# A minibinder for a Roseobacter GAF domain-containing protein

The target was a GAF domain-containing protein from Roseobacter.

Target sequence: MAEIRISETAGGIAARLKRDIEASVVLITETLQDKHVVHACIGLELPQRLRHELPLGYPVCEHTVAMGFPLIVDDAFNHPLLTGNPAVTELGIGSYAGAPLFRIDGQAGGAICAMQPHIHRWSAAQIEIILEASRSAEKVLFQQFITMRCS

Starting minibinder: NKEEIFEEAFELFRKILRLLREIKKNGGDKKEILEAFKLFKKLFKLLEKASPGHPPEARQLLQELWVFMFFNAGNEEEVEKEFKKLLKKVFKKQ

Structure prediction before any mutation:
Amino acid sequence: MAEIRISETAGGIAARLKRDIEASVVLITETLQDKHVVHACIGLELPQRLRHELPLGYPVCEHTVAMGFPLIVDDAFNHPLLTGNPAVTELGIGSYAGAPLFRIDGQAGGAICAMQPHIHRWSAAQIEIILEASRSAEKVLFQQFITMRCS
Amino acid sequence: NKEEIFEEAFELFRKILRLLREIKKNGGDKKEILEAFKLFKKLFKLLEKASPGHPPEARQLLQELWVFMFFNAGNEEEVEKEFKKLLKKVFKKQ
């Protein structure tokens, strides 16, 4: 009867990613038709109105989801896609690296990202770790299964 | 047919690589960045159709290719070599 395996949570995945690449902030979001749901945010206290949901047009992750592949930004202050972006200006995001999270049907439905408050040159190794974390995050957010095994 | 898909994939690949080099060289503007994303999404869809039954593996390979192209856009020979490896994996599984 002891075959319950506790699978990772979004918070656990975010904490591990933050540690592994020494990111200041890690955010995991799910994109819905009218909003983005915050599944994890480690390293930054979001304003109260944003703690659980982000409006459309607010997070940098919206671009990552729309593209469907990694978005890597060393200098968020000067990036052409991020001109006037409210998350960059309000939250003080200086650099961003994110990967889309795919639903079972193959469409991007969320993102996992790492952020720094300053300009940061992301390495290929850091992005590879983000991609590995994205595969774990996809399982947690979209597969809706808990692996029930004890180790 | 496979040969037509392969030729179209290479055309898309070369366009994307050219745009990424220009973006790296000049910083790119919004139009150039969005065009590169559009073309890569098109390549992504093309190769998913070529590998029916294995879309998750093809998606992972294409994510890795995008990252490789992003960091190595100035080394055309190496990026083309990696793209050919990806094409072999995609078509080998059919």

All structures and binding changes described here are computational predictions, not experimental observations.

## The Phe69 and Leu81 patch

Round 1 combined Leu34Ala and Phe37Trp in the binder's second helix, and the calculation strongly disfavored the pair. Leu34 had rested on the target's Leu81, and Phe37 on its Met67, Phe69 and Leu81. The mutant could not be placed reliably on the target. Shrinking one side chain while enlarging its neighbor may have spoiled the hydrophobic fit.

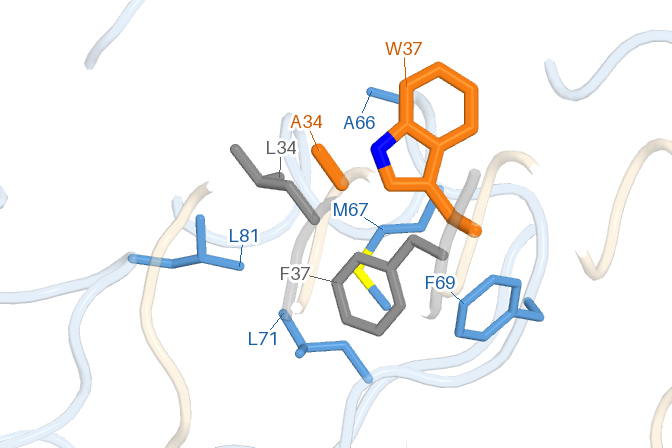
Leu34Ala and Phe37Trp near the target's Met67, Phe69 and Leu81, with old side chains in gray, new ones in orange and target residues in blue. Each close-up shows one of several predicted models, with close polar atoms joined by dashes; the discussion ignores those that don't recur across predictions.

## The binder's third helix

In round 2, Gln60Met was predicted to be very harmful. Gln60 had lain against the target's Arg135, and no dependable binding arrangement emerged with methionine. A polar amide may suit this charged neighborhood better than a nonpolar chain.

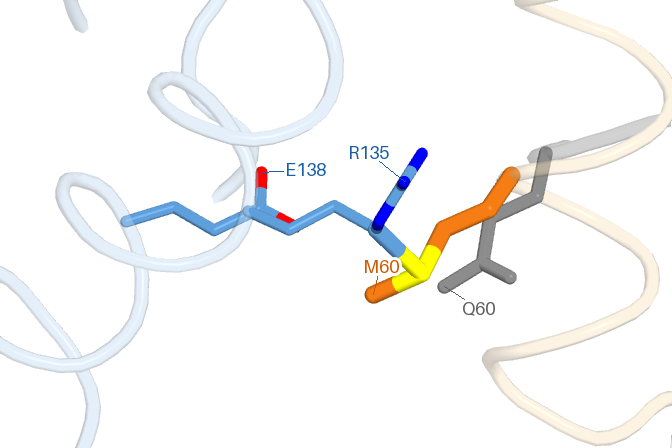
Gln60Met near the target's Arg135 and Glu138.

Round 3 paired Gln63Ser with Trp66Phe and was heavily disfavored. Both original residues had touched the target's Phe69 and Pro70, with Gln63 hydrogen-bonded to the backbone of Gly68 and Trp66 to that of Pro70. The mutant's placement was uncertain. Serine has little reach and phenylalanine lacks the indole NH, so either could have loosened the hold on this loop.

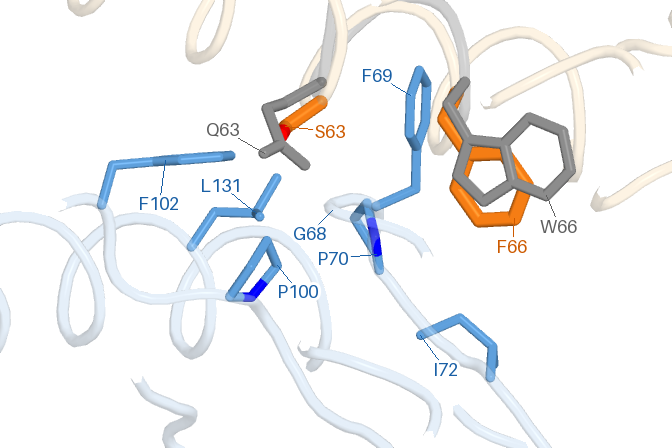
Gln63Ser and Trp66Phe beside the target's Gly68, Phe69 and Pro70.

Gln63Asn, made alone in round 4, was also predicted to do great harm, and gave no trustworthy complex. Asparagine keeps the amide but is one methylene shorter, suggesting that this position needed glutamine's length to reach the target's backbone and Phe102.

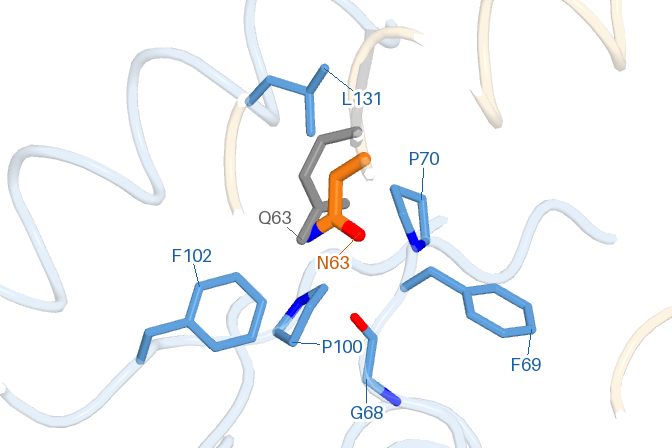
Gln63Asn among the target's Gly68, Pro70 and Phe102.

Round 5 introduced Arg59Lys and Gln60Glu, which the calculation strongly disfavored. Lys59 kept arginine's contacts with the target's Phe102 and Gly106 and added a hydrogen bond to the Gly106 backbone, while Glu60 formed a salt bridge with its Arg135. Farther off, the binder's Phe37 lost touch with the target's Phe69. The locally attractive contacts did not explain the result.

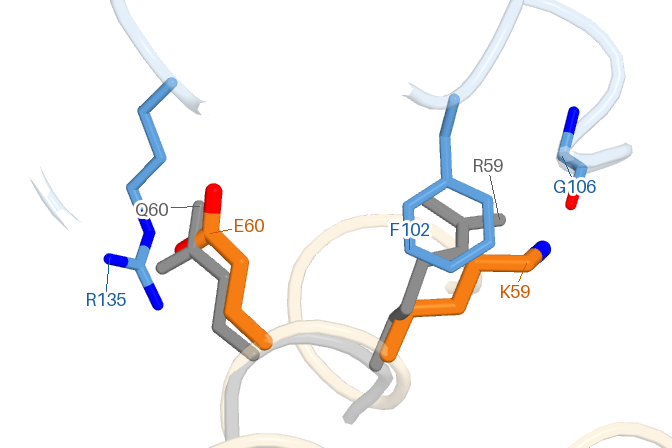
Arg59Lys and Gln60Glu with the target's Phe102, Gly106 and Arg135.

Pro56Gln, in round 6, was predicted to be helpful and became part of the working design. Neither residue touched the target consistently, so contacts offered no explanation. Glutamine supplies the backbone NH that proline lacks, and may have steadied the third helix.

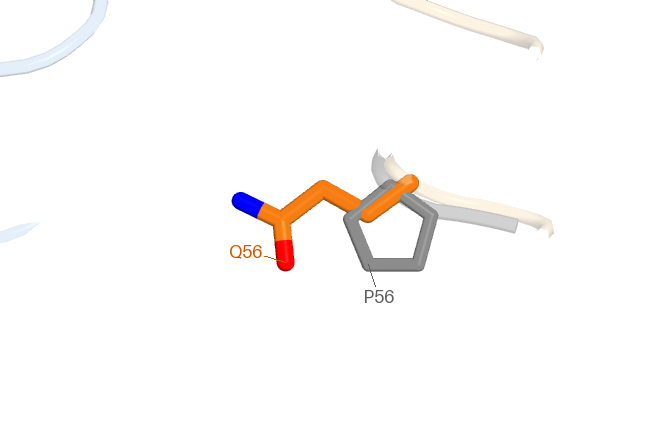
Pro56Gln, with no target residue close enough to be drawn.

## Binder position 37 and the target's Met67

Round 7 tried Phe37Arg with Phe71Ile, a pair the calculation disfavored by a wide margin. Phe37 had covered the target's Met67 and Phe69, and Phe71 had nestled among its Ile72, Trp122, Ser123, Ala124 and Ile127. No reliable complex was obtained. With aromatic rings removed from separate patches, neither mutation could be singled out.

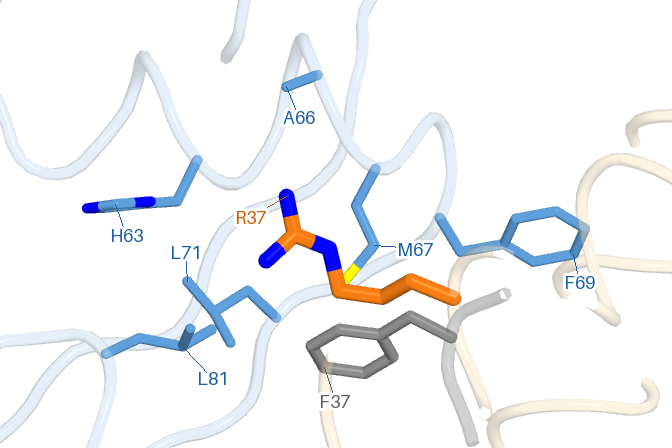
Phe37Arg near the target's Met67, Phe69 and Leu81.

In round 8, Phe37Leu and Glu64Tyr were together predicted to be very harmful. Leu37 still met the target's Met67 but no longer reached Phe69. Glu64 had only grazed the target's Leu131, and tyrosine found no lasting partner. A new hydrogen bond from the binder's Gln60 to the target's Glu138 evidently did not compensate.

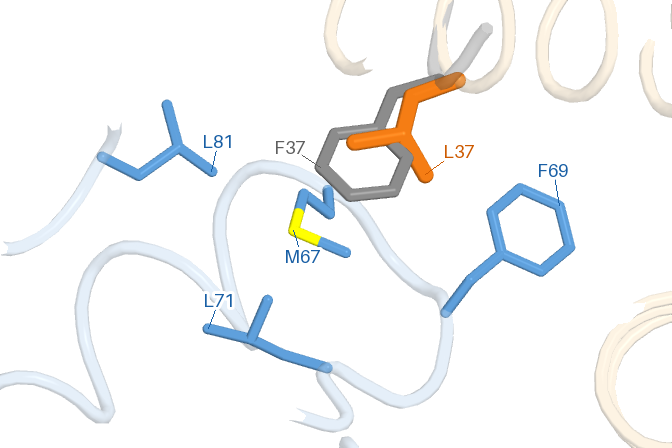
Phe37Leu beside the target's Met67 and Phe69.

Ile33Val and Phe37Lys followed in round 9 and were strongly disfavored. Val33 exchanged isoleucine's contact with the target's Pro80 for one with Met67, while keeping Leu81. Lys37 lay along the target's Met67 and Phe69 and hydrogen-bonded to its Ala66 backbone, but the binder's Lys30 left Leu81. Less nonpolar bulk over this patch may have been the cost.

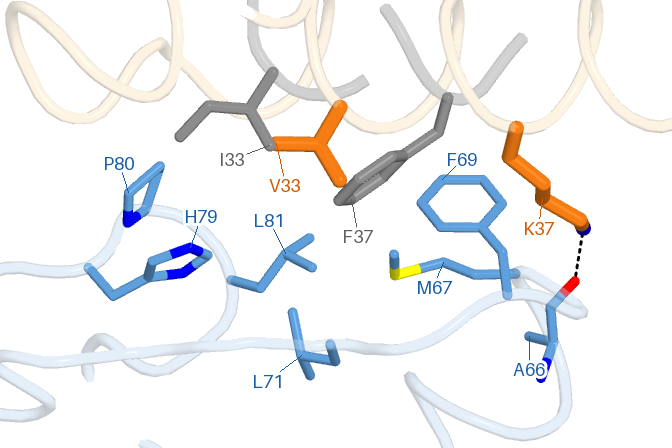
Ile33Val and Phe37Lys near the target's Ala66, Met67, Phe69 and Leu81.

Round 10 combined Ile33Trp with Phe37Gly. The calculation favored the pair, and both entered the working design. Where isoleucine had touched the target's Pro80 and Leu81, Trp33 spread across Met67, Leu71, His79 and Leu81, while Gly37 made almost no contact. The binder's Leu34 lost the target's Leu81, and its Gln63 regained the bond to the Gly68 backbone. Glycine, one helical turn away, plausibly made room for the indole to take over the patch, though neither mutation was tested alone.

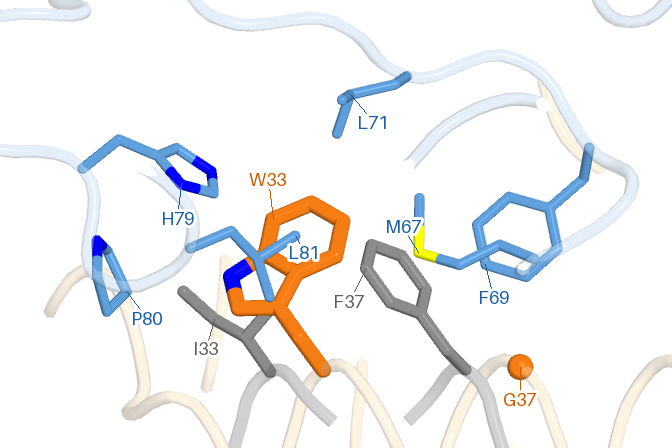
Ile33Trp and Phe37Gly with the target's Met67, Leu71, His79 and Leu81.

## Along the third helix

Phe71Arg, in round 11, was predicted to be harmful. Arginine formed a salt bridge with the target's Asp74 and a hydrogen bond to its Trp122 backbone, but approached the like-charged Arg121 and gave up the ring's packing around Ile72 and Ile127. The binder's Trp33 and Gln63 also shifted contacts. The site appeared to value a broad nonpolar face above polar bonds.

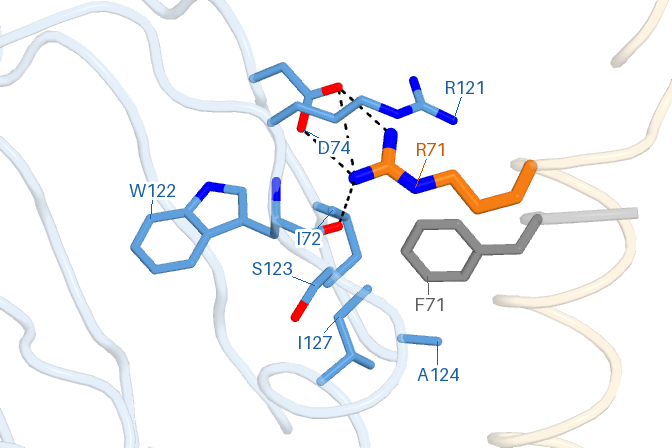
Gln56 aside, this view shows Phe71Arg among the target's Ile72, Asp74, Arg121 and Trp122.

In round 12, Gln56Glu was predicted to be harmless but no help, and was not kept. Both side chains merely brushed the target's Gln143, consistent with a peripheral position that tolerated charge. The binder's Trp33 lost the target's Met67 and Leu71 without evident penalty.

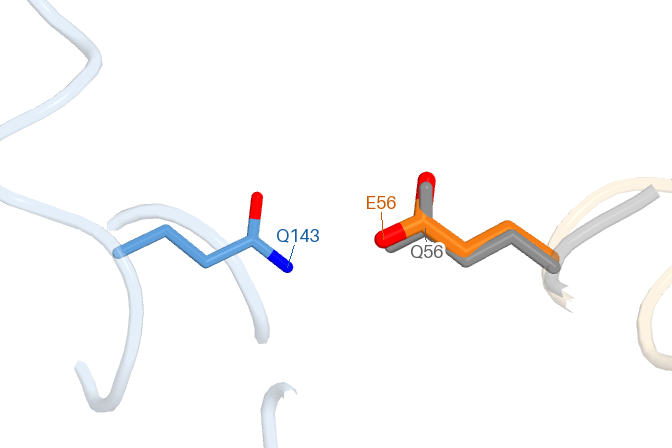
Gln56Glu near the target's Gln143.

Round 13 brought Gln60Trp and Glu64Gly, which were heavily disfavored. Trp60 lay against the target's Arg135 as glutamine had, Gly64 lost glutamate's faint contacts with Leu131 and Arg135, and the binder's Gln63 lost its bond to the target's Gly68. Either bulk at position 60 or a helix weakened by glycine could have been responsible.

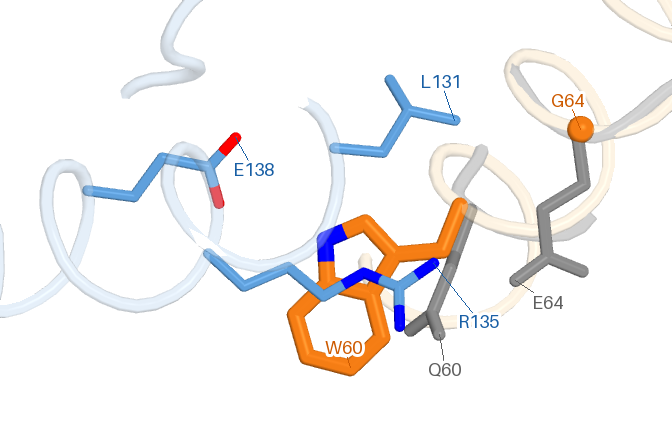
Gln60Trp and Glu64Gly facing the target's Leu131, Arg135 and Glu138.

## Around the target's Gly68 and Phe102

Phe40Trp and Phe70Trp, made together in round 14, were predicted to be helpful and joined the working design. Trp40 stayed on the target's Phe69 and hydrogen-bonded to the Gly68 backbone, which the binder's Gln63 released. Trp70, like its predecessor, rested on the target's Ile72. Elsewhere, the binder's Trp33 traded the target's Met67 for Pro80, Pro55 reached Asp105, and Gln56 bonded to the Phe102 backbone. Indole offers both a ring and a hydrogen-bond donor, which may explain the gain, but the credit belonged to the pair.

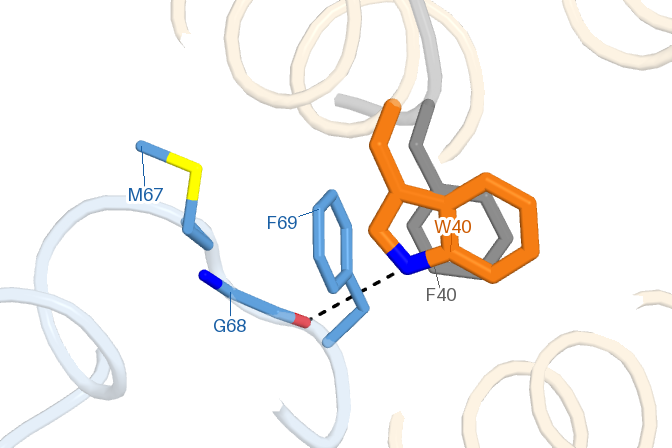
Phe40Trp beside the target's Gly68 and Phe69.

Round 15 tested Gln56Asn with Val67Leu. The calculation was indifferent, and neither was retained. Asn56 kept contact with the target's Ile104 but lost glutamine's hydrogen bonds to Phe102 and Gln143. Leu67 stayed on the target's Ile127 and Leu131, exchanging Pro70 for Glu128. The binder's Gln60 and Gln63 also lost hydrogen bonds, so the contacts did not readily explain the even outcome.

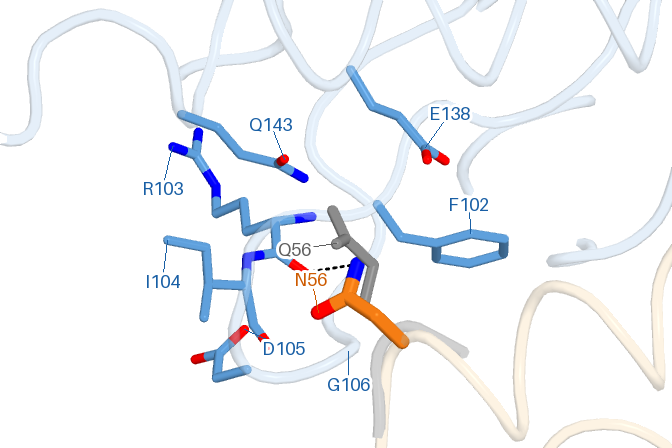
Gln56Asn near the target's Phe102, Ile104 and Gln143.

## The rim of the interface

Lys30Glu, in round 16, was predicted to be harmless, without benefit, and was left out. Both residues only skimmed the target's Pro80 and Leu81, which probably explains why reversing the charge mattered so little.

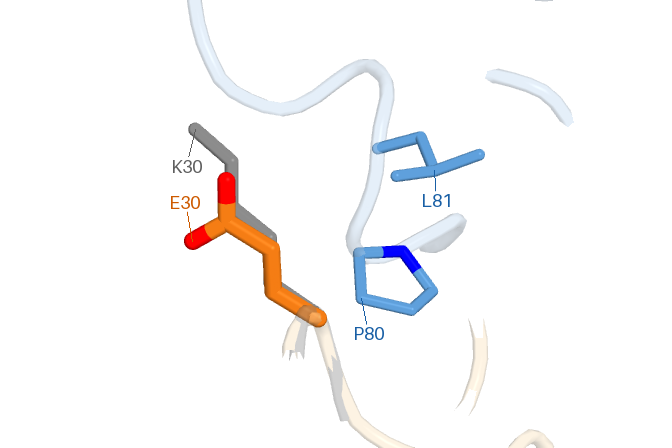
Lys30Glu near the target's Pro80 and Leu81.

In round 17, Arg59Gln was neither favored nor disfavored, and arginine stayed. Glutamine preserved the packing on the target's Phe102 and Gly106 and the bond to the Gly106 backbone, so positive charge seemed dispensable. The binder's Gln63 switched its backbone partner from the target's Pro100 to Gly68.

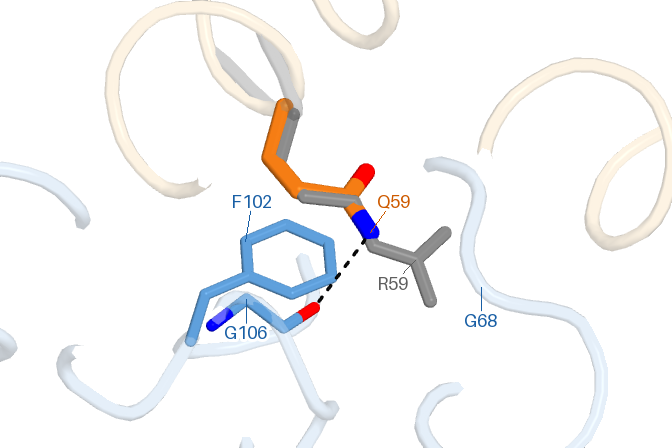
Arg59Gln beside the target's Phe102 and Gly106.

## What the target wants from a binder

The best design carried Ile33Trp, Phe37Gly, Phe40Trp, Pro56Gln and Phe70Trp. It had a confidently modelled interface and was strongly favored over the starting design.

Final sequence: NKEEIFEEAFELFRKILRLLREIKKNGGDKKEWLEAGKLWKKLFKLLEKASPGHPQEARQLLQELWVFMWFNAGNEEEVEKEFKKLLKKVFKKQ

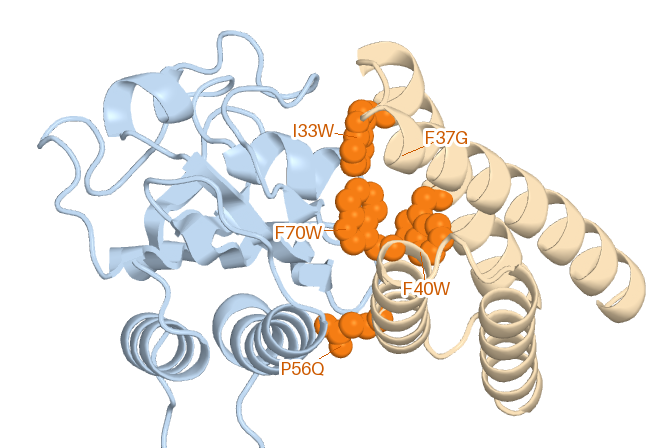
The final complex, with the target in pale blue, the binder in pale orange and side chains that differ from the start as orange spheres.

The predictions favored large aromatic side chains on the target's nonpolar patches: binder Trp33, paired with Gly37, over Phe69, Leu71 and Leu81; Trp70 on Ile72; and Phe71 between Ile72 and Ile127. Binder Trp40 and Trp66 combined packing on the target's Gly68 to Pro70 loop with hydrogen bonds to its backbone.

Among the binder's polar positions, the calculation preferred glutamine at 63, apparently for its reach, and at 60, facing the target's Arg135 and Glu138. Glutamine was favored over proline at 56, and positions 30, 56 and 59 tolerated changes of charge.

The predictions argued against shortening Gln63, replacing Gln60, or removing Phe37 without a large ring at 33 to cover its patch. They also disfavored trading the packing of Phe71 for a salt bridge.